Client: Which surface of the target does this nanobody cover?

Consultant: The target is an archaeal endonuclease, and the binder lies across some of its strands and the neighbouring helices and loops. All structures and binding outcomes here are computed predictions, not laboratory measurements.

Client: The target sequence is: MAFFVYMLRCSDGSLYTGYTSDLRRRLEEHKNGRGSRYVRSRLPVYLVHVEGFTRRKDAMKREREIKKLSRKQKKRLAGS

The starting binder is: EVQLAESGGGLVEPGGSLRLSCAASGRVSNIFLMGWGRQAPGKQRELVATIISEGRSSYVDSVKGRFTISRDNAKNTVYLQMNSLKPEDTAVYYCNAYLIRGRFDVGDSWGQGTQVTVSS

Numbering is sequential along each chain, not by an antibody scheme. Take binder mutations F32Y and F104W. In CDR1, F32 rests against target F4 and V50; in CDR3, F104 meets target L27, K31 and V45. How would you characterise their impact on the bound state?

Consultant: It is predicted to be destabilised, so the start remains the running best. Y32 loses target F4, while W104 keeps the same partners. The added hydroxyl or larger ring may fit these largely nonpolar patches less well.

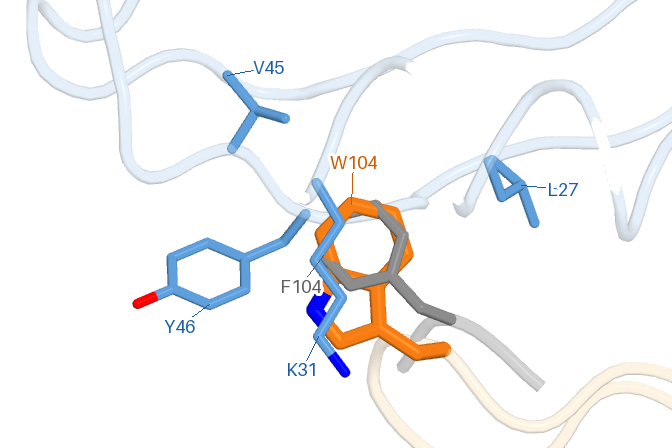
F104W beside target L27, K31 and V45, with the old side chain gray, the new orange and target residues blue. Here and below, any dashes link polar atoms that lie close in one sampled model; a bond that most other predictions lack is treated as absent in the text.

Client: Summarise the binding consequence of L33T with F104L. Binder L33 touches target G52, and F104 lies against target L27, K31 and V45.

Consultant: Enhanced binding is predicted, and both mutations carry forward. T33 adds a hydrogen bond to the backbone of target G52, while L104 retains target K31 and V45. A small hydroxyl-bearing residue plausibly suits exposed backbone, though either mutation could be responsible.

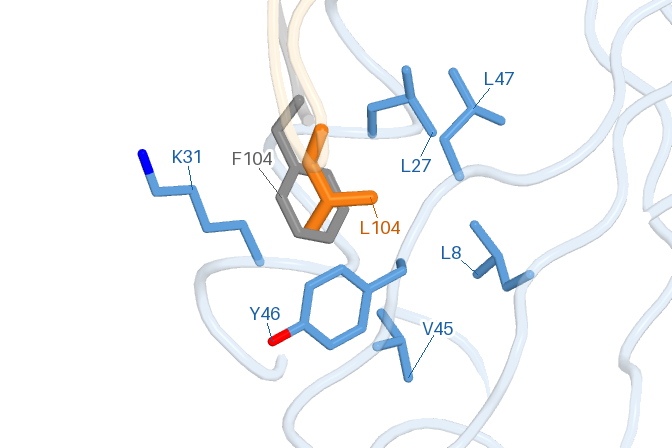
F104L among target L27, K31, V45 and L47.

Client: In CDR2, I52 contacts target E51, while S58 touches target F53 and hydrogen-bonds to target T54 and D58. Is the I52R, S58I variant a poorer binder than the running best?

Consultant: Yes, poorer in the model. R52 forms a salt bridge with target E51, but I58 makes little contact, the pose shifts and binder T33 loses target G52. The new charge pair apparently cannot replace the lost hydrogen bonds.

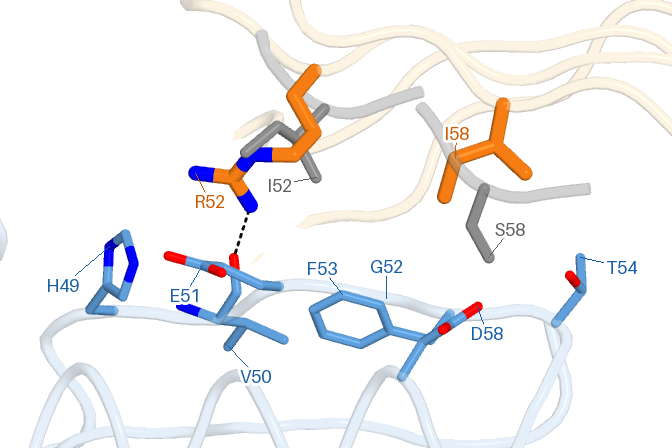
S58I and I52R near target E51, F53, T54 and D58.

Client: Would T33R with G107D make the binder better? T33 bonds to the backbone of target G52, and G107 only grazes target R24.

Consultant: Probably not; predicted binding is far worse. No reliable bound arrangement emerges, so there are no new contacts to read. Arginine may be too long for threonine's place against the backbone.

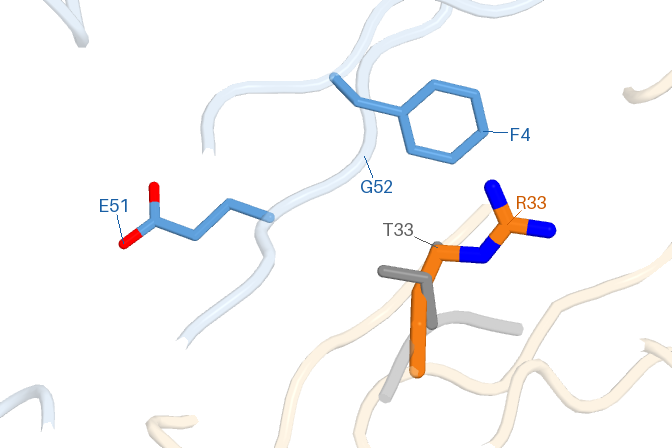
T33R beside target F4, E51 and G52.

Client: How do R56L and S58Q affect the bound state? Binder R56 lies against target F53 and the like-charged R62; S58 bonds to target T54 and D58.

Consultant: The model has it destabilised. L56 scarcely reaches either partner, and Q58 keeps target F53 but loses the hydrogen bonds. Those losses probably outweigh any relief of charge repulsion.

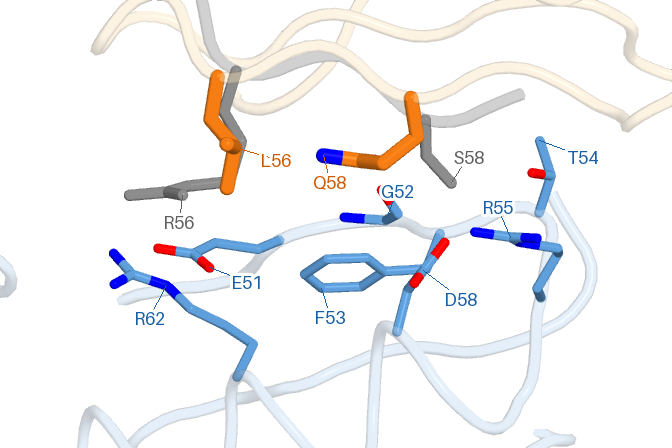
S58Q and R56L near target F53, T54, D58 and R62.

Client: Summarise the effect of T50N with L104P. Binder T50 bonds to the backbone of target G52 and touches target T54; L104 meets target K31 and V45.

Consultant: Greatly reduced binding is predicted, with no dependable placement. Proline could distort CDR3, or asparagine could miss threonine's hydrogen bond; the pair cannot separate these explanations.

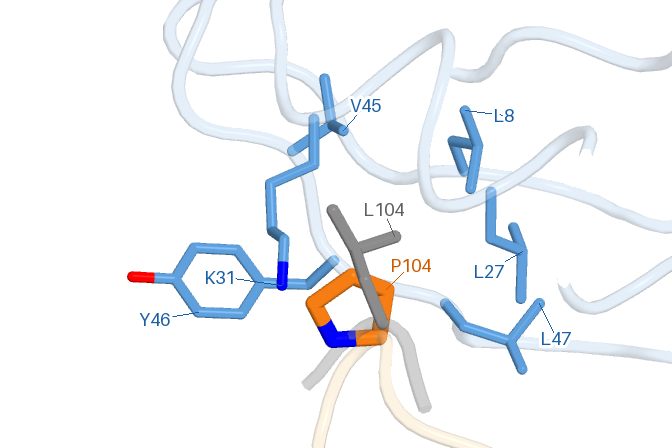
L104P among target L27, K31 and V45.

Client: Is the R103Y, V106I variant a poorer binder? R103 touches target Y46 and bonds to the backbones of target V45 and L47. V106 sits against target L23, R24 and L27.

Consultant: Yes, it is expected to be poorer. Y103 loses the bond to target V45 and I106 loses target L27, although binder D108 gains a salt bridge with target R24. Isoleucine may fit this helix less neatly than valine.

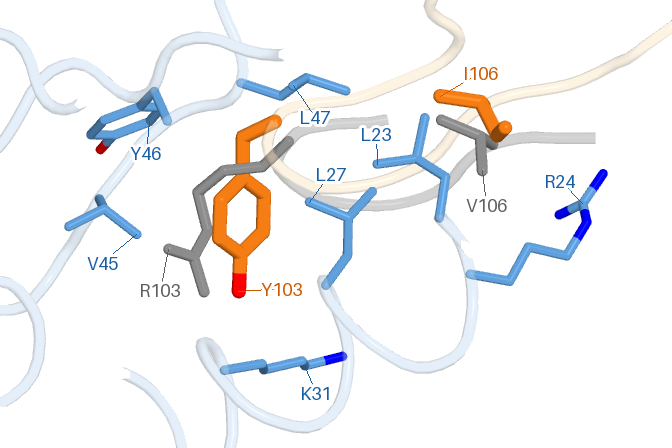
V106I and R103Y near target L23, R24, L27 and Y46.

Client: Would I52K with L104Y improve the binder? I52 touches target E51, and L104 target K31 and V45.

Consultant: Probably not; it looks far worse in the prediction, which finds no convincing complex. Lysine could in principle pair with target E51, but its length, or tyrosine's polar bulk, may be hard to accommodate.

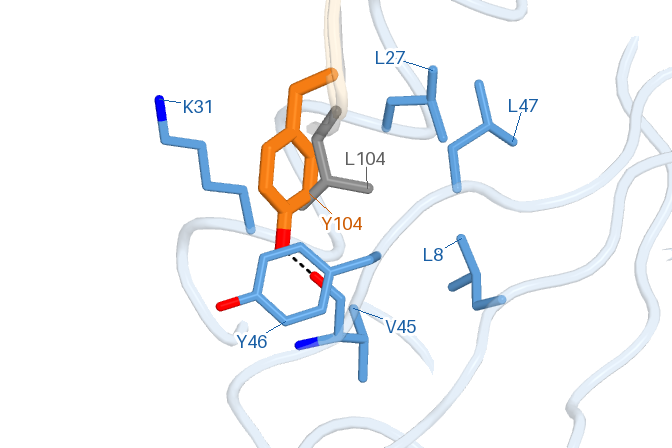
L104Y beside target L27, K31 and V45.

Client: What do S58H and V106D do to the bound state? S58 bonds to target T54 and D58, while V106 covers target L23, R24 and L27.

Consultant: It is strongly destabilised in the model, and the binder's position is uncertain. Burying a carboxylate against leucines is likely costly, and histidine may crowd serine's site.

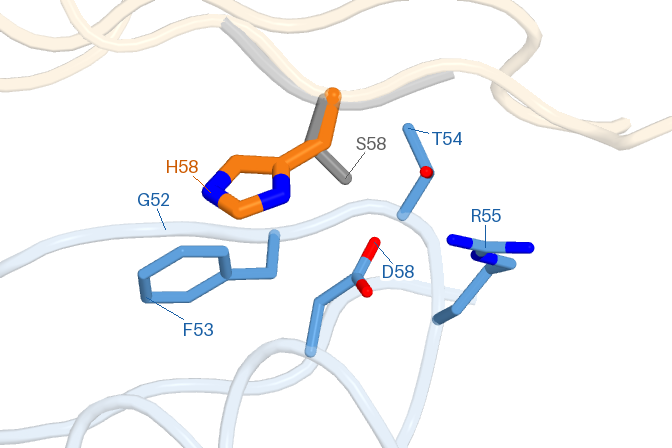
S58H, overlaid on the earlier design's pose, near target F53, T54 and D58.

Client: Summarise the consequence of Y98F with R103P. Binder Y98 contacts target A2 and F4; R103 touches target Y46 and bonds to target V45 and L47.

Consultant: Binding is predicted to be enhanced, making this the running best. F98 keeps both partners. P103 retains target Y46 and the backbone-to-backbone bond with target L47, and binder L104 gains target Y46. Proline may steady the loop, while phenylalanine may suit its nonpolar neighbours better.

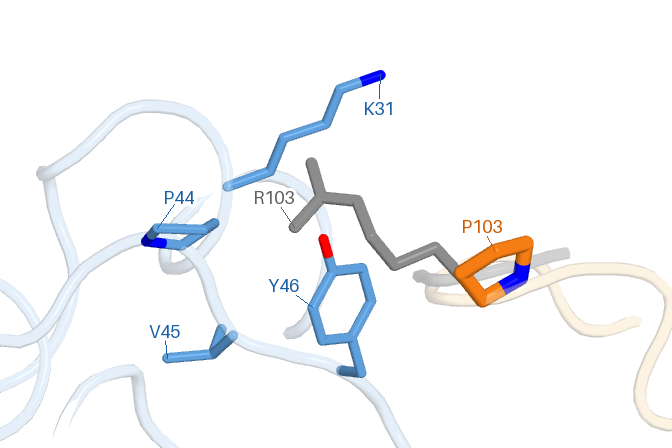
R103P beside target P44, V45 and Y46.

Client: Is the T33R, L104R variant poorer than the running best? T33 bonds to target G52, and L104 now contacts target L27, K31 and Y46.

Consultant: Yes, far poorer by prediction, with no trustworthy docking. R33 may again lack room, and R104 would bring positive charge close to target K31.

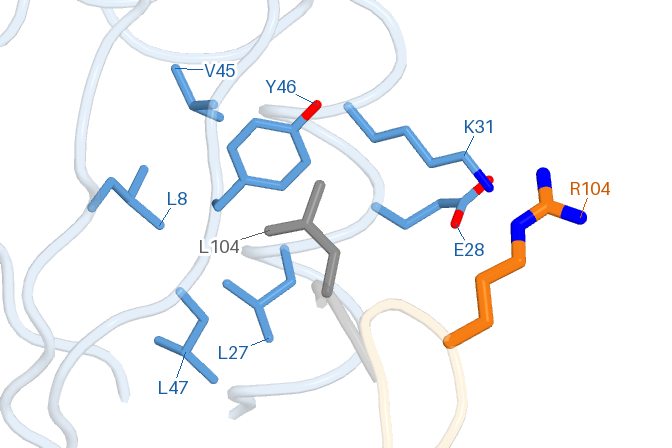
L104R, overlaid on the earlier design's pose, near target L27, E28 and K31.

Client: Would Y59E with V106G help? Binder Y59 makes backbone hydrogen bonds to target T54 and R55, and V106 rests on target L23, R24 and L27.

Consultant: Probably not; modelled binding looks worse. Both new residues only brush the target, and contacts rearrange elsewhere, with binder F32 losing target F4 and gaining target H49. Glycine removes the nonpolar side chain and may also loosen CDR3.

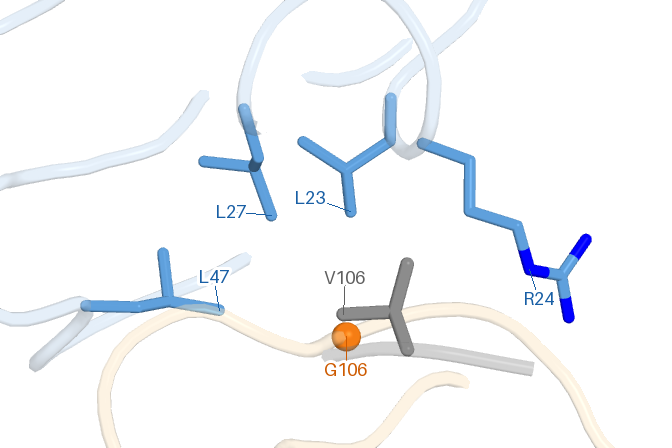
V106G beside target L23, R24 and L27.

Client: How would you characterise the impact of R56I and I100F? Binder R56 touches target F53 and R62 and now pairs with target E65; I100 contacts target L47 and V50.

Consultant: The bound state is predicted to be stabilised, and both mutations stay. I56 rests against target R62, while F100 adds target H49 to its partners. Removing like-charge repulsion, covering more of the strand, or both may outweigh the lost salt bridge.

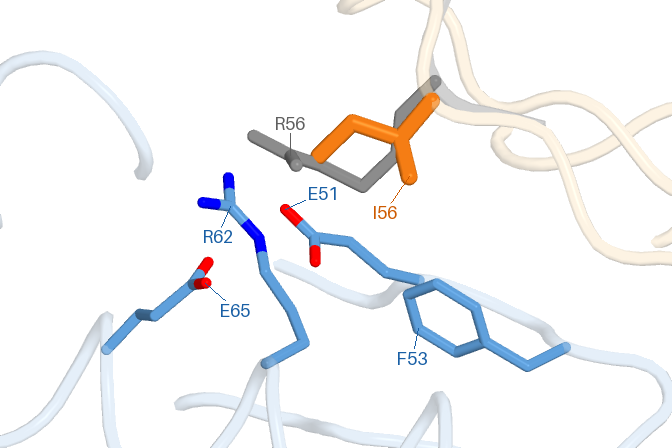
R56I near target F53, R62 and E65.

Client: Summarise the binding consequence of I52L with F98W. I52 touches target E51, and F98 target A2 and F4.

Consultant: Reduced binding is expected. L52 keeps target E51, but W98 loses target A2 and binder I56 loses target R62. Altered branching or the larger ring may nudge neighbours out of place.

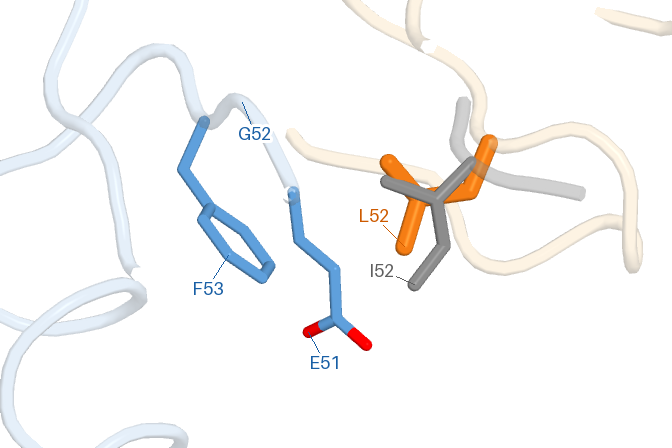
I52L beside target E51, G52 and F53.

Client: Is the S58D, P103N variant a poorer binder? S58 hydrogen-bonds to target T54 and D58; P103 meets target Y46 and L47.

Consultant: Yes, much poorer in the model, which settles on no clear binding mode. The new aspartate would plausibly repel the target's own D58, and asparagine would give up proline's rigidity.

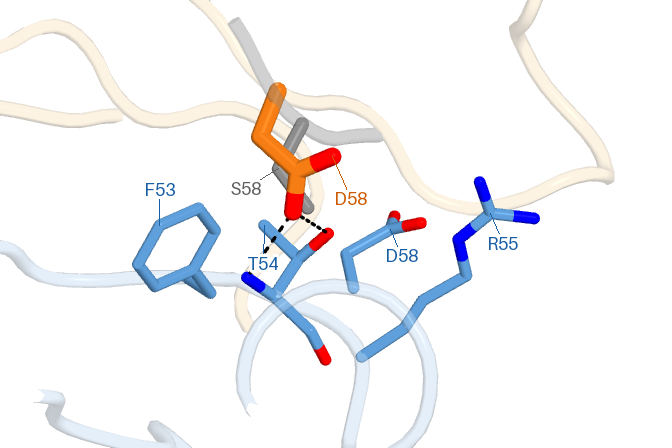
S58D near target F53, T54 and D58.

Client: Would M34L with I52T make the binder better? M34 has no consistent contact with the target, and I52 touches target E51.

Consultant: Probably, yes; predicted binding improves, and this becomes the running best. T52 touches target E51 and F53, and binder E54 gains a salt bridge with target R76. The smaller threonine may let CDR2 settle closer. L34 still makes no lasting contact, so contacts cannot explain any contribution from it.

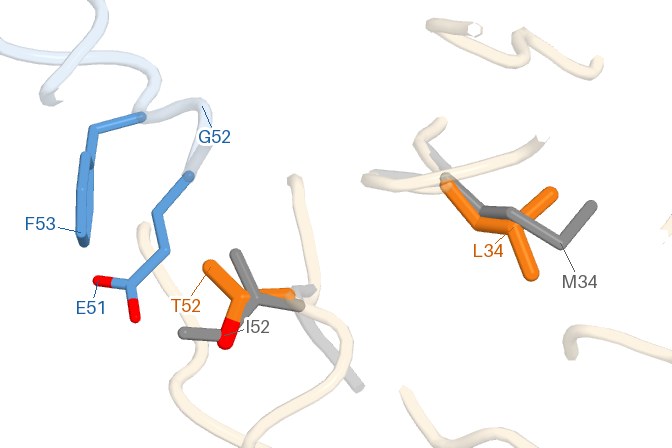
I52T and M34L, shown with target E51, G52 and F53.

Client: How do I56T and L104D affect the bound state? I56 touches target R62, and L104 now nestles among target L27, K31, V45, Y46 and L47.

Consultant: It is computed to be destabilised. T56 contacts target F53 instead. D104 forms a salt bridge with target K31 and bonds to the backbone of target L47, but sheds the other packing, and binder P103 loses both its partners. This patch seems to reward nonpolar coverage over charge pairing.

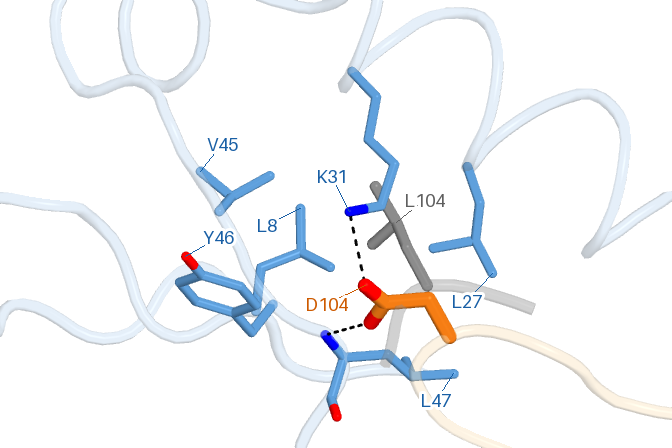
L104D among target L27, K31, Y46 and L47.

Client: Summarise the effect of F32N with S58D. F32 lies against target F4 and V50, and S58 bonds to target T54 and D58.

Consultant: Sharply reduced binding is predicted, without a credible bound structure. Asparagine would remove aromatic packing, and aspartate would again face target D58. Both variants containing S58D fare badly, though neither isolates it.

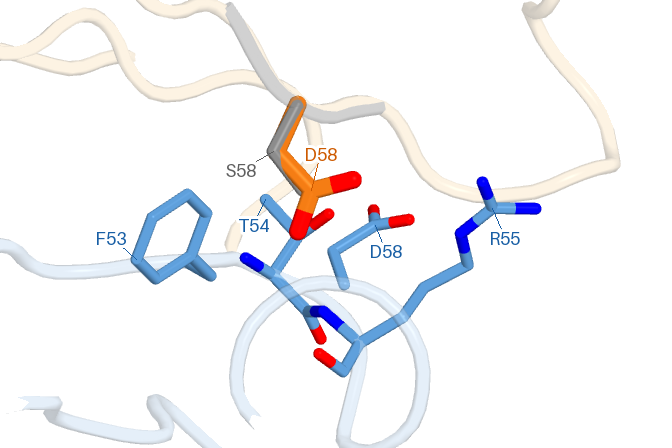
S58D, overlaid on the earlier design's pose, beside target T54, R55 and D58.

Client: Which design is best overall?

Consultant: The one carrying L33T, M34L, I52T, R56I, Y98F, I100F, R103P and F104L. Its predicted binding is far better than the start's, and its interface is modelled with confidence.

Its sequence is: EVQLAESGGGLVEPGGSLRLSCAASGRVSNIFTLGWGRQAPGKQRELVATITSEGISSYVDSVKGRFTISRDNAKNTVYLQMNSLKPEDTAVYYCNAFLFRGPLDVGDSWGQGTQVTVSS

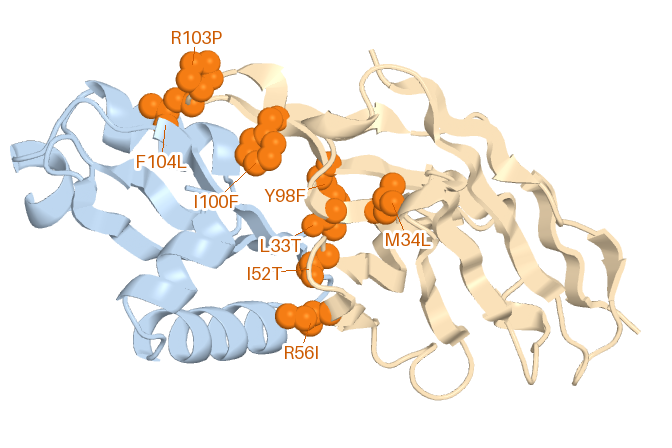
The whole final complex, with the target pale blue, the binder pale orange and side chains that differ from the start as orange spheres.

Client: What does this target want from a binder?

Consultant: Mutations come in pairs here, so individual preferences are inferences. Along target G52 to T54, the predictions favour small hydroxyl-bearing side chains: binder T33, T50 and S58 hydrogen-bond to the backbone, with T52 fitting alongside. Every variant replacing S58 fares worse.

Around that polar centre they favour nonpolar residues of the right size. Binder F32, F98 and F100 cover target A2, F4, L47 and V50; P103 sits on target Y46; and L104 and V106 cover the patch around target L23, L27 and V45. At the rim, binder I56 meets target R62, while binder E54, D61 and D105 pair with target R76, R55 and R24 respectively.

The predictions argue against long basic residues at binder positions 33 and 52, anything larger than serine or acidic at 58, tryptophan at 98, replacing valine at 106, and charge, proline, tyrosine or tryptophan at 104. They favour keeping close packing and backbone hydrogen bonds over trading them for a new salt bridge.